Biochemist: The target is a thioredoxin-like fold domain-containing protein from Bacillota: MTELLYFRLNNCPYCRQAEKYLEELTEENPGYKSISIRYIDEDRQTELANSFDYWYVPCFFLRDKKLHEGAASKRDIKAVLDAADREISKTTAPSAR

The starting binder is an antibody Fv: VH: EVQLVESGGGLVQPGRSLRLSCTASGFLDDRFIMSWVRQAPGKGLEWVAEIYRKKERDHTEYAESVKGRFTISRDDSKSIVYLQMNSLRTEDTALYYCTRSLRFGYDDDYEDDDDRDVWGKGTTVTVSS VL: DIQMTQSPSSVSASVGDRVTITCRASQSITNFLNWYQQKPGKAPKLLIYAASDLLSGVPSRFSGSGSGTDFTLTISSLQPEDFASYFCQQLFKFPRTFGGGTKVEME

Co-folded model of the target and the binder:
């Protein structure tokens, strides 16, 4: 299953801001709720986080593709969600029968 | 409490090289970014370079004005950050500060906010013919 | 590179005055902006990060505001120890550019 990967730190205000935008955008457009988001705590899942090529949180990947790294505006988070929605729709839509 | 002490500044002719050192009083860890910032006499601040180590990998970045001439590096066994400055120009004349700052995303769980951004006293580099 | 245009370059003010300093980014930096204070002969000192978050121990007369491209540092009632130079720095992209600085000096 294709997931949006979200690398974060637990006590990160920039991550909390990104998470606030995720919540706001999802409430504004419930269609975003179909996006599977895997929250990866860099401190707790260190080996997994280290296997990805990024330096700064918040950071979003779809598979191997980095969608965003570092401080994020609401527009940045919307762009991440829109990109994930397009790609996940492609991978699930071929079975639209 | 972390203290940063810079050294290696001096008077040099254009085209020559210097290596600056920044000694940290504690171990470097992955919460912090080490940087060099310079200030020409009577002028503002200019970010020069930074280095962040995550596990065994270093991420380095440079101001355009110093790319290809300056190299930032670190030696964790000595708790030292270096700035190798080659092909020096008169416009590189400045007081060079070493800084330690929190990497993006760390916050007030750090016990003392005063330690989230630490600056040394600087070391002076004068490039003059 | 993201240019940080800081204004004014200097301001003459008296104790008790309200001082406002602006910083404008050439492109959106969200709220990824620091404000520093630098007194003569001293290293800079961080006052505000994330555009509006004061460090512990920074007097409440200092405030920061803005997001995107336009940012403001305000000193609500200038004190004698506040005569200094002030710099913004964006941390959104490399290089981590500083504004040109604002010198706040006694009238």
């Amino acid at each position: 299953m294709t997931e949006l990967l979200y690398f974060r730190l637990n006590n990160c205000p920039y991550c909390r801001q990104a998470e606030k935008y995720l919540e706001e955008l999802t409430e504004e457009n419930p269609g975003y709720k179909s996006i599977s988001i895997r929250y990866i705590d860099e401190d707790r899942q260190t080996e997994l986080a280290n296997s990805f090529d990024y330096w700064y949180v918040p950071c979003f990947f779809l598979r191997d593709k980095k969608l965003h790294e570092g401080a994020a505006s609401k527009r940045d988070i919307k762009a991440v969600l829109d990109a994930a929605d397009r790609e996940i729709s492609k991978t699930t839509a071929p079975s639209a029968r | 409490e972390v203290q940063l002490v810079e050294s290696g500044g001096g008077l040099v002719q254009p085209g020559r090289s210097l290596r600056l050192s920044c000694t940290a009083s504690g171990f470097l860890d992955d919460r912090f970014i080490m940087s060099w910032v310079r200030q020409a006499p009577g002028k503002g601040l200019e970010w020069v370079a930074e280095i962040y180590r995550k596990k065994e990998r270093d991420h380095t970045e440079y101001a355009e004005s110093v790319k290809g001439r300056f190299t930032i590096s670190r030696d964790d066994s000595k708790s030292i950050v270096y700035l190798q400055m080659n092909s020096l120009r008169t416009e590189d004349t400045a007081l060079y500060y070493c800084t330690r700052s929190l990497r993006f995303g760390y916050d007030d769980d750090y016990e003392d906010d005063d330690d989230r951004d630490v600056w040394g006293k600087g070391t002076t580099v004068t490039v003059s013919s | 590179d993201i240019q940080m245009t800081q204004s004014p370059s200097s301001v003459s003010a008296s104790v008790g005055d309200r001082v406002t300093i602006t910083c404008r980014a050439s492109q959106s930096i969200t709220n990824f902006l620091n404000w520093y204070q630098q007194k003569p002969g001293k290293a800079p000192k961080l006052l505000i990060y994330a555009a509006s978050d004061l460090l512990s121990g920074v007097p409440s007369r200092f405030s920061g505001s803005g997001s995107g491209t336009d940012f403001t540092l305000t000193i609500s009632s200038l004190q004698p120890e506040d005569f200094a130079s002030y710099f913004c720095q964006q941390l959104f992209k490399f290089p981590r550019t500083f504004g040109g600085g604002t010198k706040v000096e006694m009238e």

How does it sit on the target?

Structural biologist: Every structure and outcome here is a prediction, and none is measured. Numbering runs sequentially along each chain.

Heavy CDR-H2 gathers around target Trp55 and Tyr56, with heavy Glu50 hydrogen-bonding to that tyrosine. Heavy Arg57 and Arg103 form salt bridges with target Asp53 and Glu42, respectively. Light Phe32 lies against target Tyr14 and Ala71, and light Phe92 also rests on Ala71.

Biochemist: Would light F92G be expected to raise or lower binding relative to the start?

Structural biologist: Lower it, most likely. Glycine removes the CDR-L3 ring that covers target Ala71, and the mutant has no reliable pose. That nonpolar contact probably helps seat the light chain.

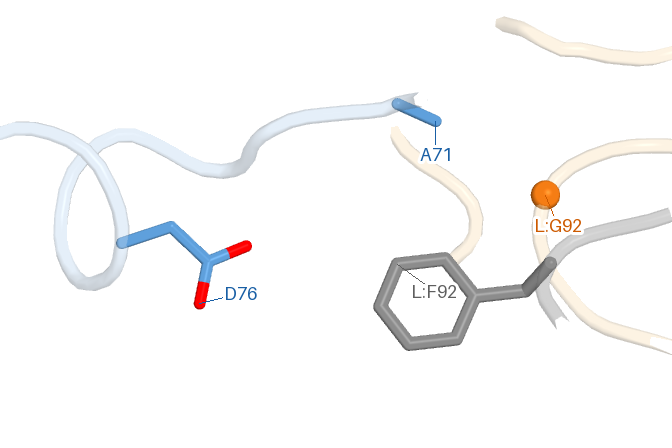
Light F92G near target Ala71 and Asp76, with the old side chain gray, the new residue orange and the target's residues blue. Throughout, dashed lines are the polar contacts of just the one model drawn; the text goes by what most predictions agree on, which may be fewer bonds.

Biochemist: Is heavy D58Y a downgrade?

Structural biologist: Yes, a large predicted downgrade. Heavy Asp58, in CDR-H2, only grazes target Trp55, and the mutant cannot be placed confidently, so contacts do not explain the loss.

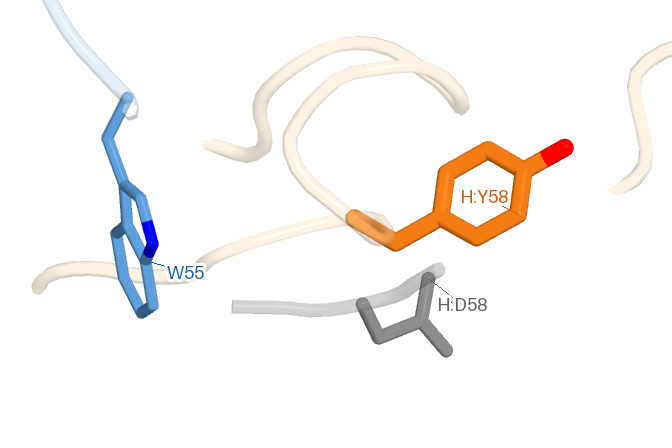
Heavy D58Y beside target Trp55.

Biochemist: How does heavy D58W compare with the start in predicted affinity?

Structural biologist: It is predicted to fall far short, again without a dependable pose. Since the aspartate hardly meets target Trp55, it may instead support a loop shape that bulky rings disturb.

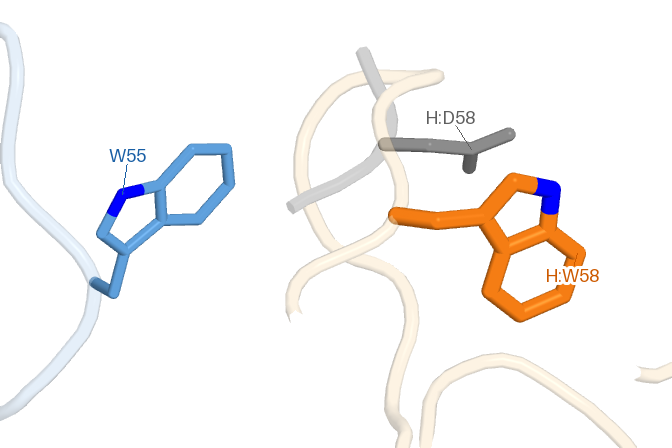
Heavy D58W beside target Trp55.

Biochemist: Would heavy D58I with light F92I be expected to raise or lower binding?

Structural biologist: Lower it, most likely. Branched aliphatic side chains replace the aspartate near target Trp55 and the ring on target Ala71. The pose is uncertain, and either substitution could be responsible.

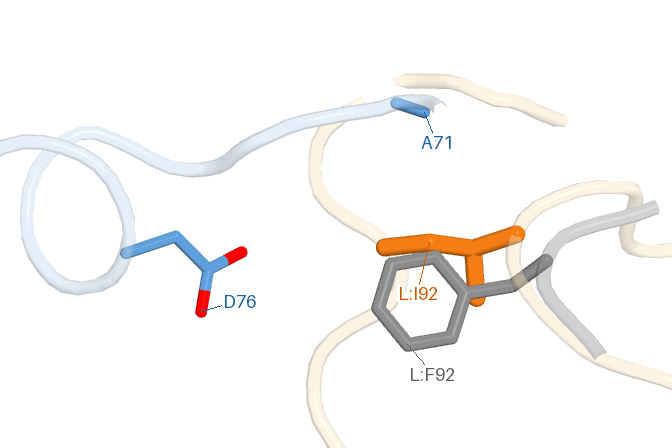
Light F92I near target Ala71 and Asp76.

Biochemist: Should heavy Y106D count as a downgrade?

Structural biologist: No, essentially a lateral move in the predictions. The CDR-H3 tyrosine skims target Asn11, Pro13 and Asp43. Aspartate gains a salt bridge to target Arg44 and a backbone hydrogen bond with Asp43, but repulsion from Asp43's negative charge may cancel the benefit.

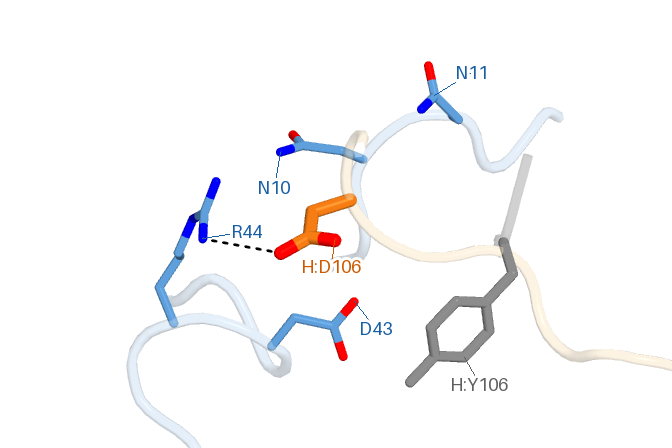
Heavy Y106D near target Asn11, Asp43 and Arg44, with the old binder laid onto the new pose.

Biochemist: How does heavy G105L with Y106A compare?

Structural biologist: Its predicted affinity closely matches the start, which remains the current lead. Leucine brushes target Pro13 where glycine brushed Leu9, Asn11 and Cys12, and alanine makes no lasting contact. Neither CDR-H3 position seems to contribute much here.

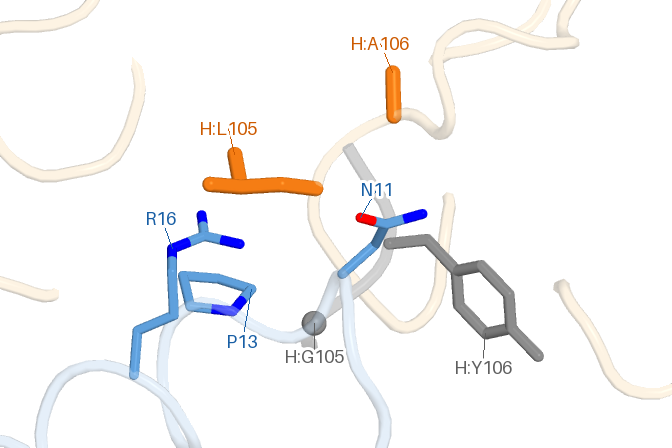
Heavy G105L and Y106A near target Asn11, Pro13 and Arg16, with the old binder laid onto the new pose.

Biochemist: Is light F32V predicted to raise or lower binding?

Structural biologist: Raise it, most likely. This CDR-L1 position keeps target Tyr14 and gives up Ala71. Meanwhile, light Thr30 gains a hydrogen bond to target Gln17, and light Tyr49 and Ala50 reach target Pro13. The smaller side chain may let the light chain settle against that helix. This mutant becomes the current lead.

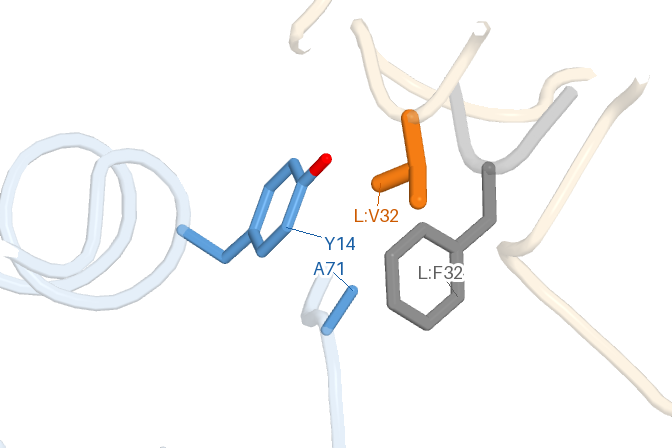
Light F32V with target Tyr14 and Ala71.

Biochemist: Is heavy F104P with light D53N and F92Y a downgrade from that lead?

Structural biologist: No, it is modelled as a lateral move, and the lead stays. In CDR-H3, heavy Phe104 lies on target Cys12 and Tyr14, while proline retains only Tyr14. Light Asn53, in CDR-L2, loses faint contacts with target Pro13 and Arg16. Light Tyr92 keeps target Ala71 and Ala72 and adds a hydrogen bond to Asp76. Gains and losses may balance.

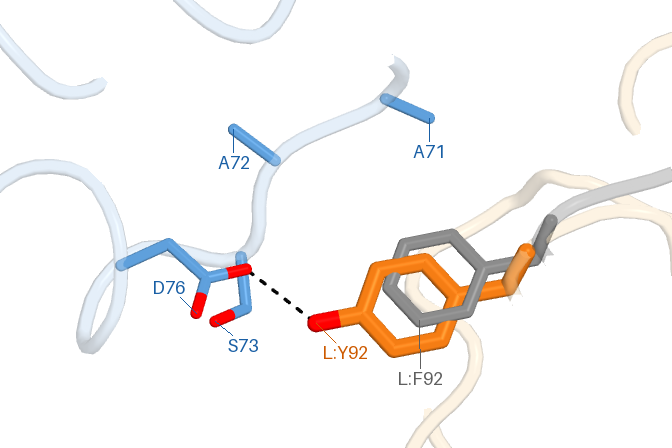
Light F92Y with target Ala71, Ala72, Ser73 and Asp76.

Biochemist: How does heavy D58E with light T30S compare in modelled affinity?

Structural biologist: It is expected to fall short of the current lead. Heavy Glu58 still only grazes target Trp55. Light Ser30 loses threonine's hydrogen bond to target Gln17 and its packing against Ser73. Threonine's methyl may both pack and orient the hydroxyl, though the glutamate could also contribute to the loss.

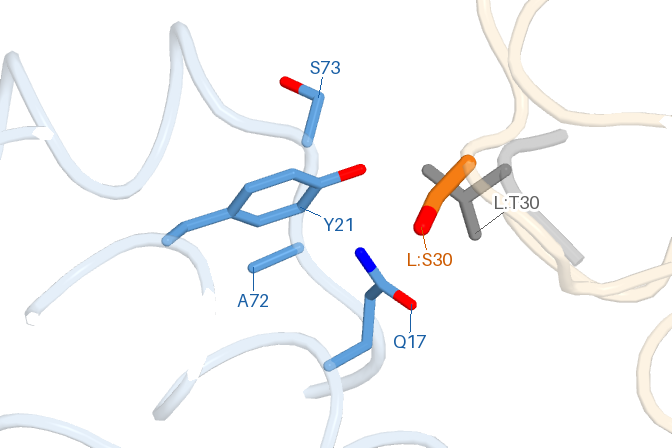
Light T30S with target Gln17, Tyr21, Ala72 and Ser73.

Biochemist: Would heavy H59V and G105V with light F92W be expected to raise or lower binding?

Structural biologist: Lower it sharply, most likely. Heavy Val59, in CDR-H2, keeps target Trp55 but loses Tyr56, and heavy Val105 finds no stable partner. Light Trp92 spreads onto target Tyr14 and Ser73, yet the pose shifts, separating heavy Glu50 from target Tyr56 and heavy Tyr52 from target Trp55. Disturbing that aromatic patch may be the cost, but no single substitution can be blamed.

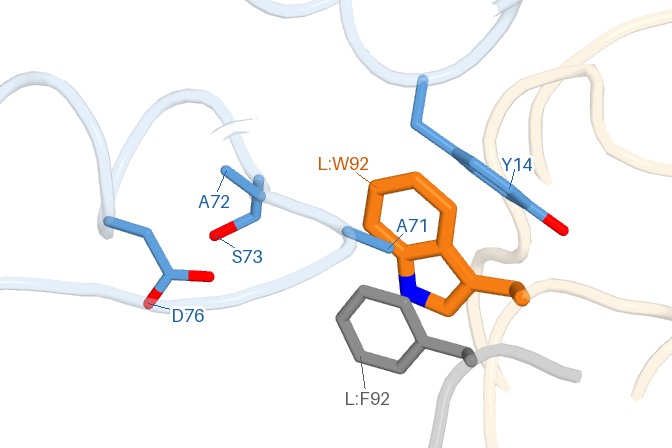
Light F92W with target Tyr14, Ala71, Ala72, Ser73 and Asp76.

Biochemist: Is heavy Y52I with light K93R a downgrade?

Structural biologist: No, a predicted upgrade. In CDR-H2, isoleucine meets both target Trp55 and Tyr56, where tyrosine met only Trp55. In CDR-L3, lysine had no steady partner, whereas arginine's broad guanidinium group suits its new salt bridge to target Asp76 and hydrogen bond to the Ala71 backbone. Their contributions cannot be separated, and both pass into the current lead.

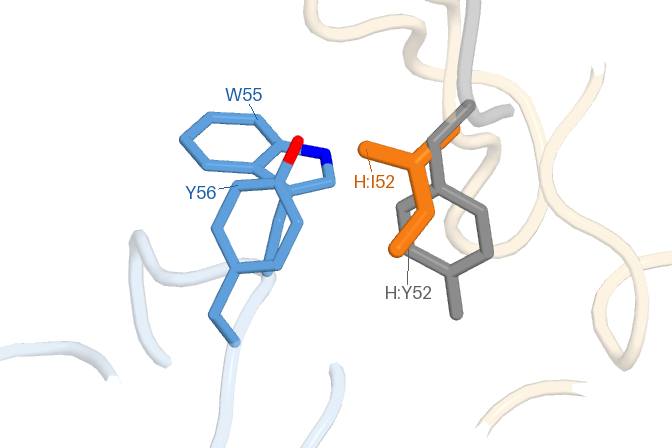
Heavy Y52I with target Trp55 and Tyr56.

Biochemist: How does light F92N compare with that lead?

Structural biologist: Its computed affinity falls far short. Phenylalanine spans target Ala71, Ala72 and Ser73, while asparagine scarcely reaches Ala71. A small polar amide seems a poor cover for this alanine-rich loop.

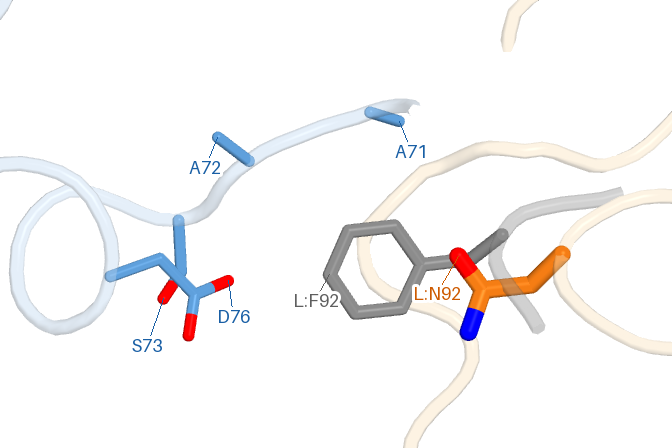
Light F92N with target Ala71, Ala72, Ser73 and Asp76.

Biochemist: Is heavy F104Y with light F92Y predicted to raise or lower binding?

Structural biologist: Lower it, most likely. Heavy Tyr104 leaves target Cys12, Pro13 and Tyr14 for Leu9. Light Tyr92 hydrogen-bonds to target Asp76 but loses Ala72 and Ser73. The added hydroxyls may displace the rings, though F92Y also appears in an earlier neutral combination, so its share is unclear.

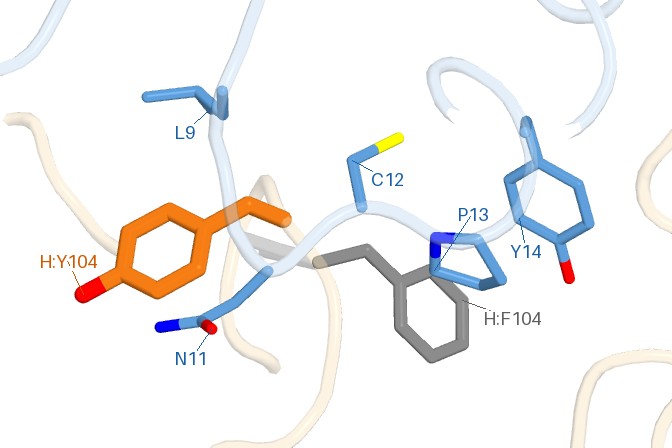
Heavy F104Y with target Leu9, Asn11, Cys12, Pro13 and Tyr14.

Biochemist: Is light T30G with N31V and R96K a downgrade?

Structural biologist: Yes, an expected downgrade. Light Gly30 loses the contacts with target Gln17 and Ser73. Neighbouring light Val31 stays marginal, and light Lys96, in CDR-L3, drops a faint touch on target Tyr56. Losing threonine is a plausible cause, as with T30S, but neither mutant isolates it.

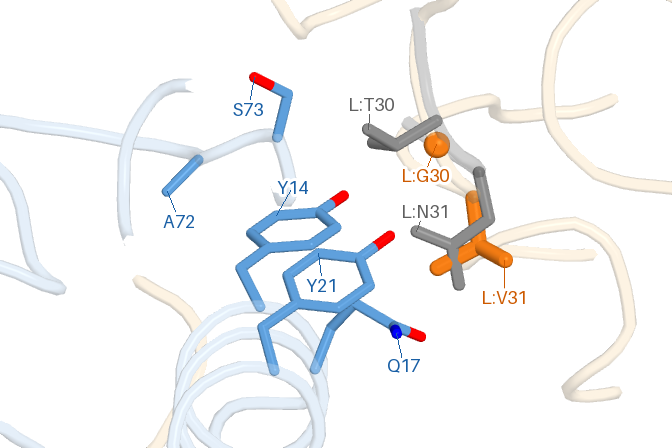
Light T30G and N31V with target Tyr14, Gln17, Tyr21, Ala72 and Ser73.

Biochemist: How does heavy K54L and Y106F with light A50M compare in computed affinity?

Structural biologist: It is predicted to outperform the current lead, and all three are kept. In CDR-H2, heavy Leu54 trades lysine's hydrogen bonds to the backbone of target Ala49, Phe52 and Tyr54 for packing against Trp55. Heavy Phe106 gives up target Leu9 and Glu42, while light Met50, in CDR-L2, keeps alanine's contacts with target Pro13 and Tyr14. Better nonpolar coverage may outweigh the lost hydrogen bonds, but the credit belongs to the set.

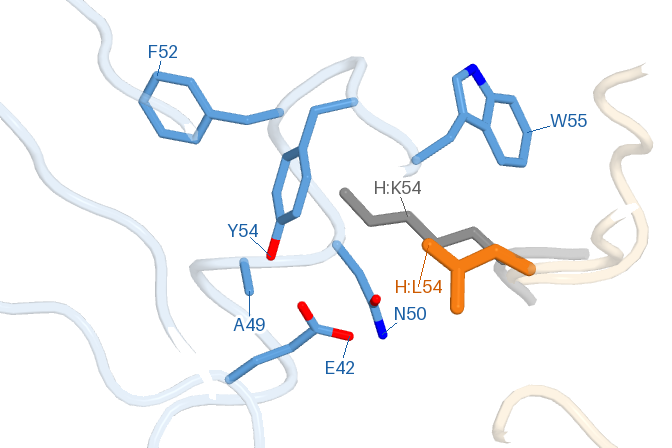
Heavy K54L with target Ala49, Asn50, Phe52, Tyr54 and Trp55.

Biochemist: Which design ranks highest overall?

Structural biologist: The one carrying heavy Y52I, K54L and Y106F with light F32V, A50M and K93R. It has a confidently modelled interface and is predicted to bind far better than the start: VH: EVQLVESGGGLVQPGRSLRLSCTASGFLDDRFIMSWVRQAPGKGLEWVAEIIRLKERDHTEYAESVKGRFTISRDDSKSIVYLQMNSLRTEDTALYYCTRSLRFGFDDDYEDDDDRDVWGKGTTVTVSS VL: DIQMTQSPSSVSASVGDRVTITCRASQSITNVLNWYQQKPGKAPKLLIYMASDLLSGVPSRFSGSGSGTDFTLTISSLQPEDFASYFCQQLFRFPRTFGGGTKVEME

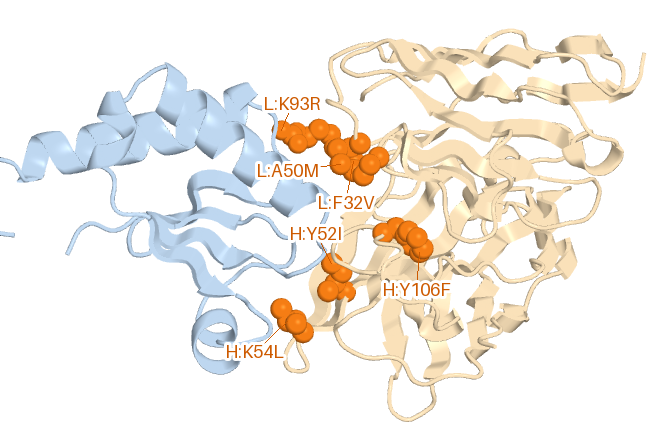
The final complex, with the target pale blue, the binder pale orange and side chains that differ from the start as orange spheres.

Biochemist: What does this target want from a binder?

Structural biologist: The predictions favor enclosing target Trp55 and Tyr56 with aliphatic side chains at heavy 52 and 54, alongside heavy His59 and light Phe94. Heavy Glu50 supplies a hydrogen bond there, and arginines at heavy 57, heavy 103 and light 93 pair with target Asp53, Glu42 and Asp76, respectively.

They also favor phenylalanine at light 92 over the target's Ala71 loop and at heavy 104 beside target Cys12. Along the target helix bearing Pro13, Tyr14 and Gln17, they prefer compact valine at light 32, accompanied by nonpolar light Met50 and hydrogen-bonding light Thr30.

They argue against aromatics at heavy 58 and glycine or asparagine at light 92. Less certainly, since the evidence comes from combinations, they discourage replacing light Thr30 or heavy His59.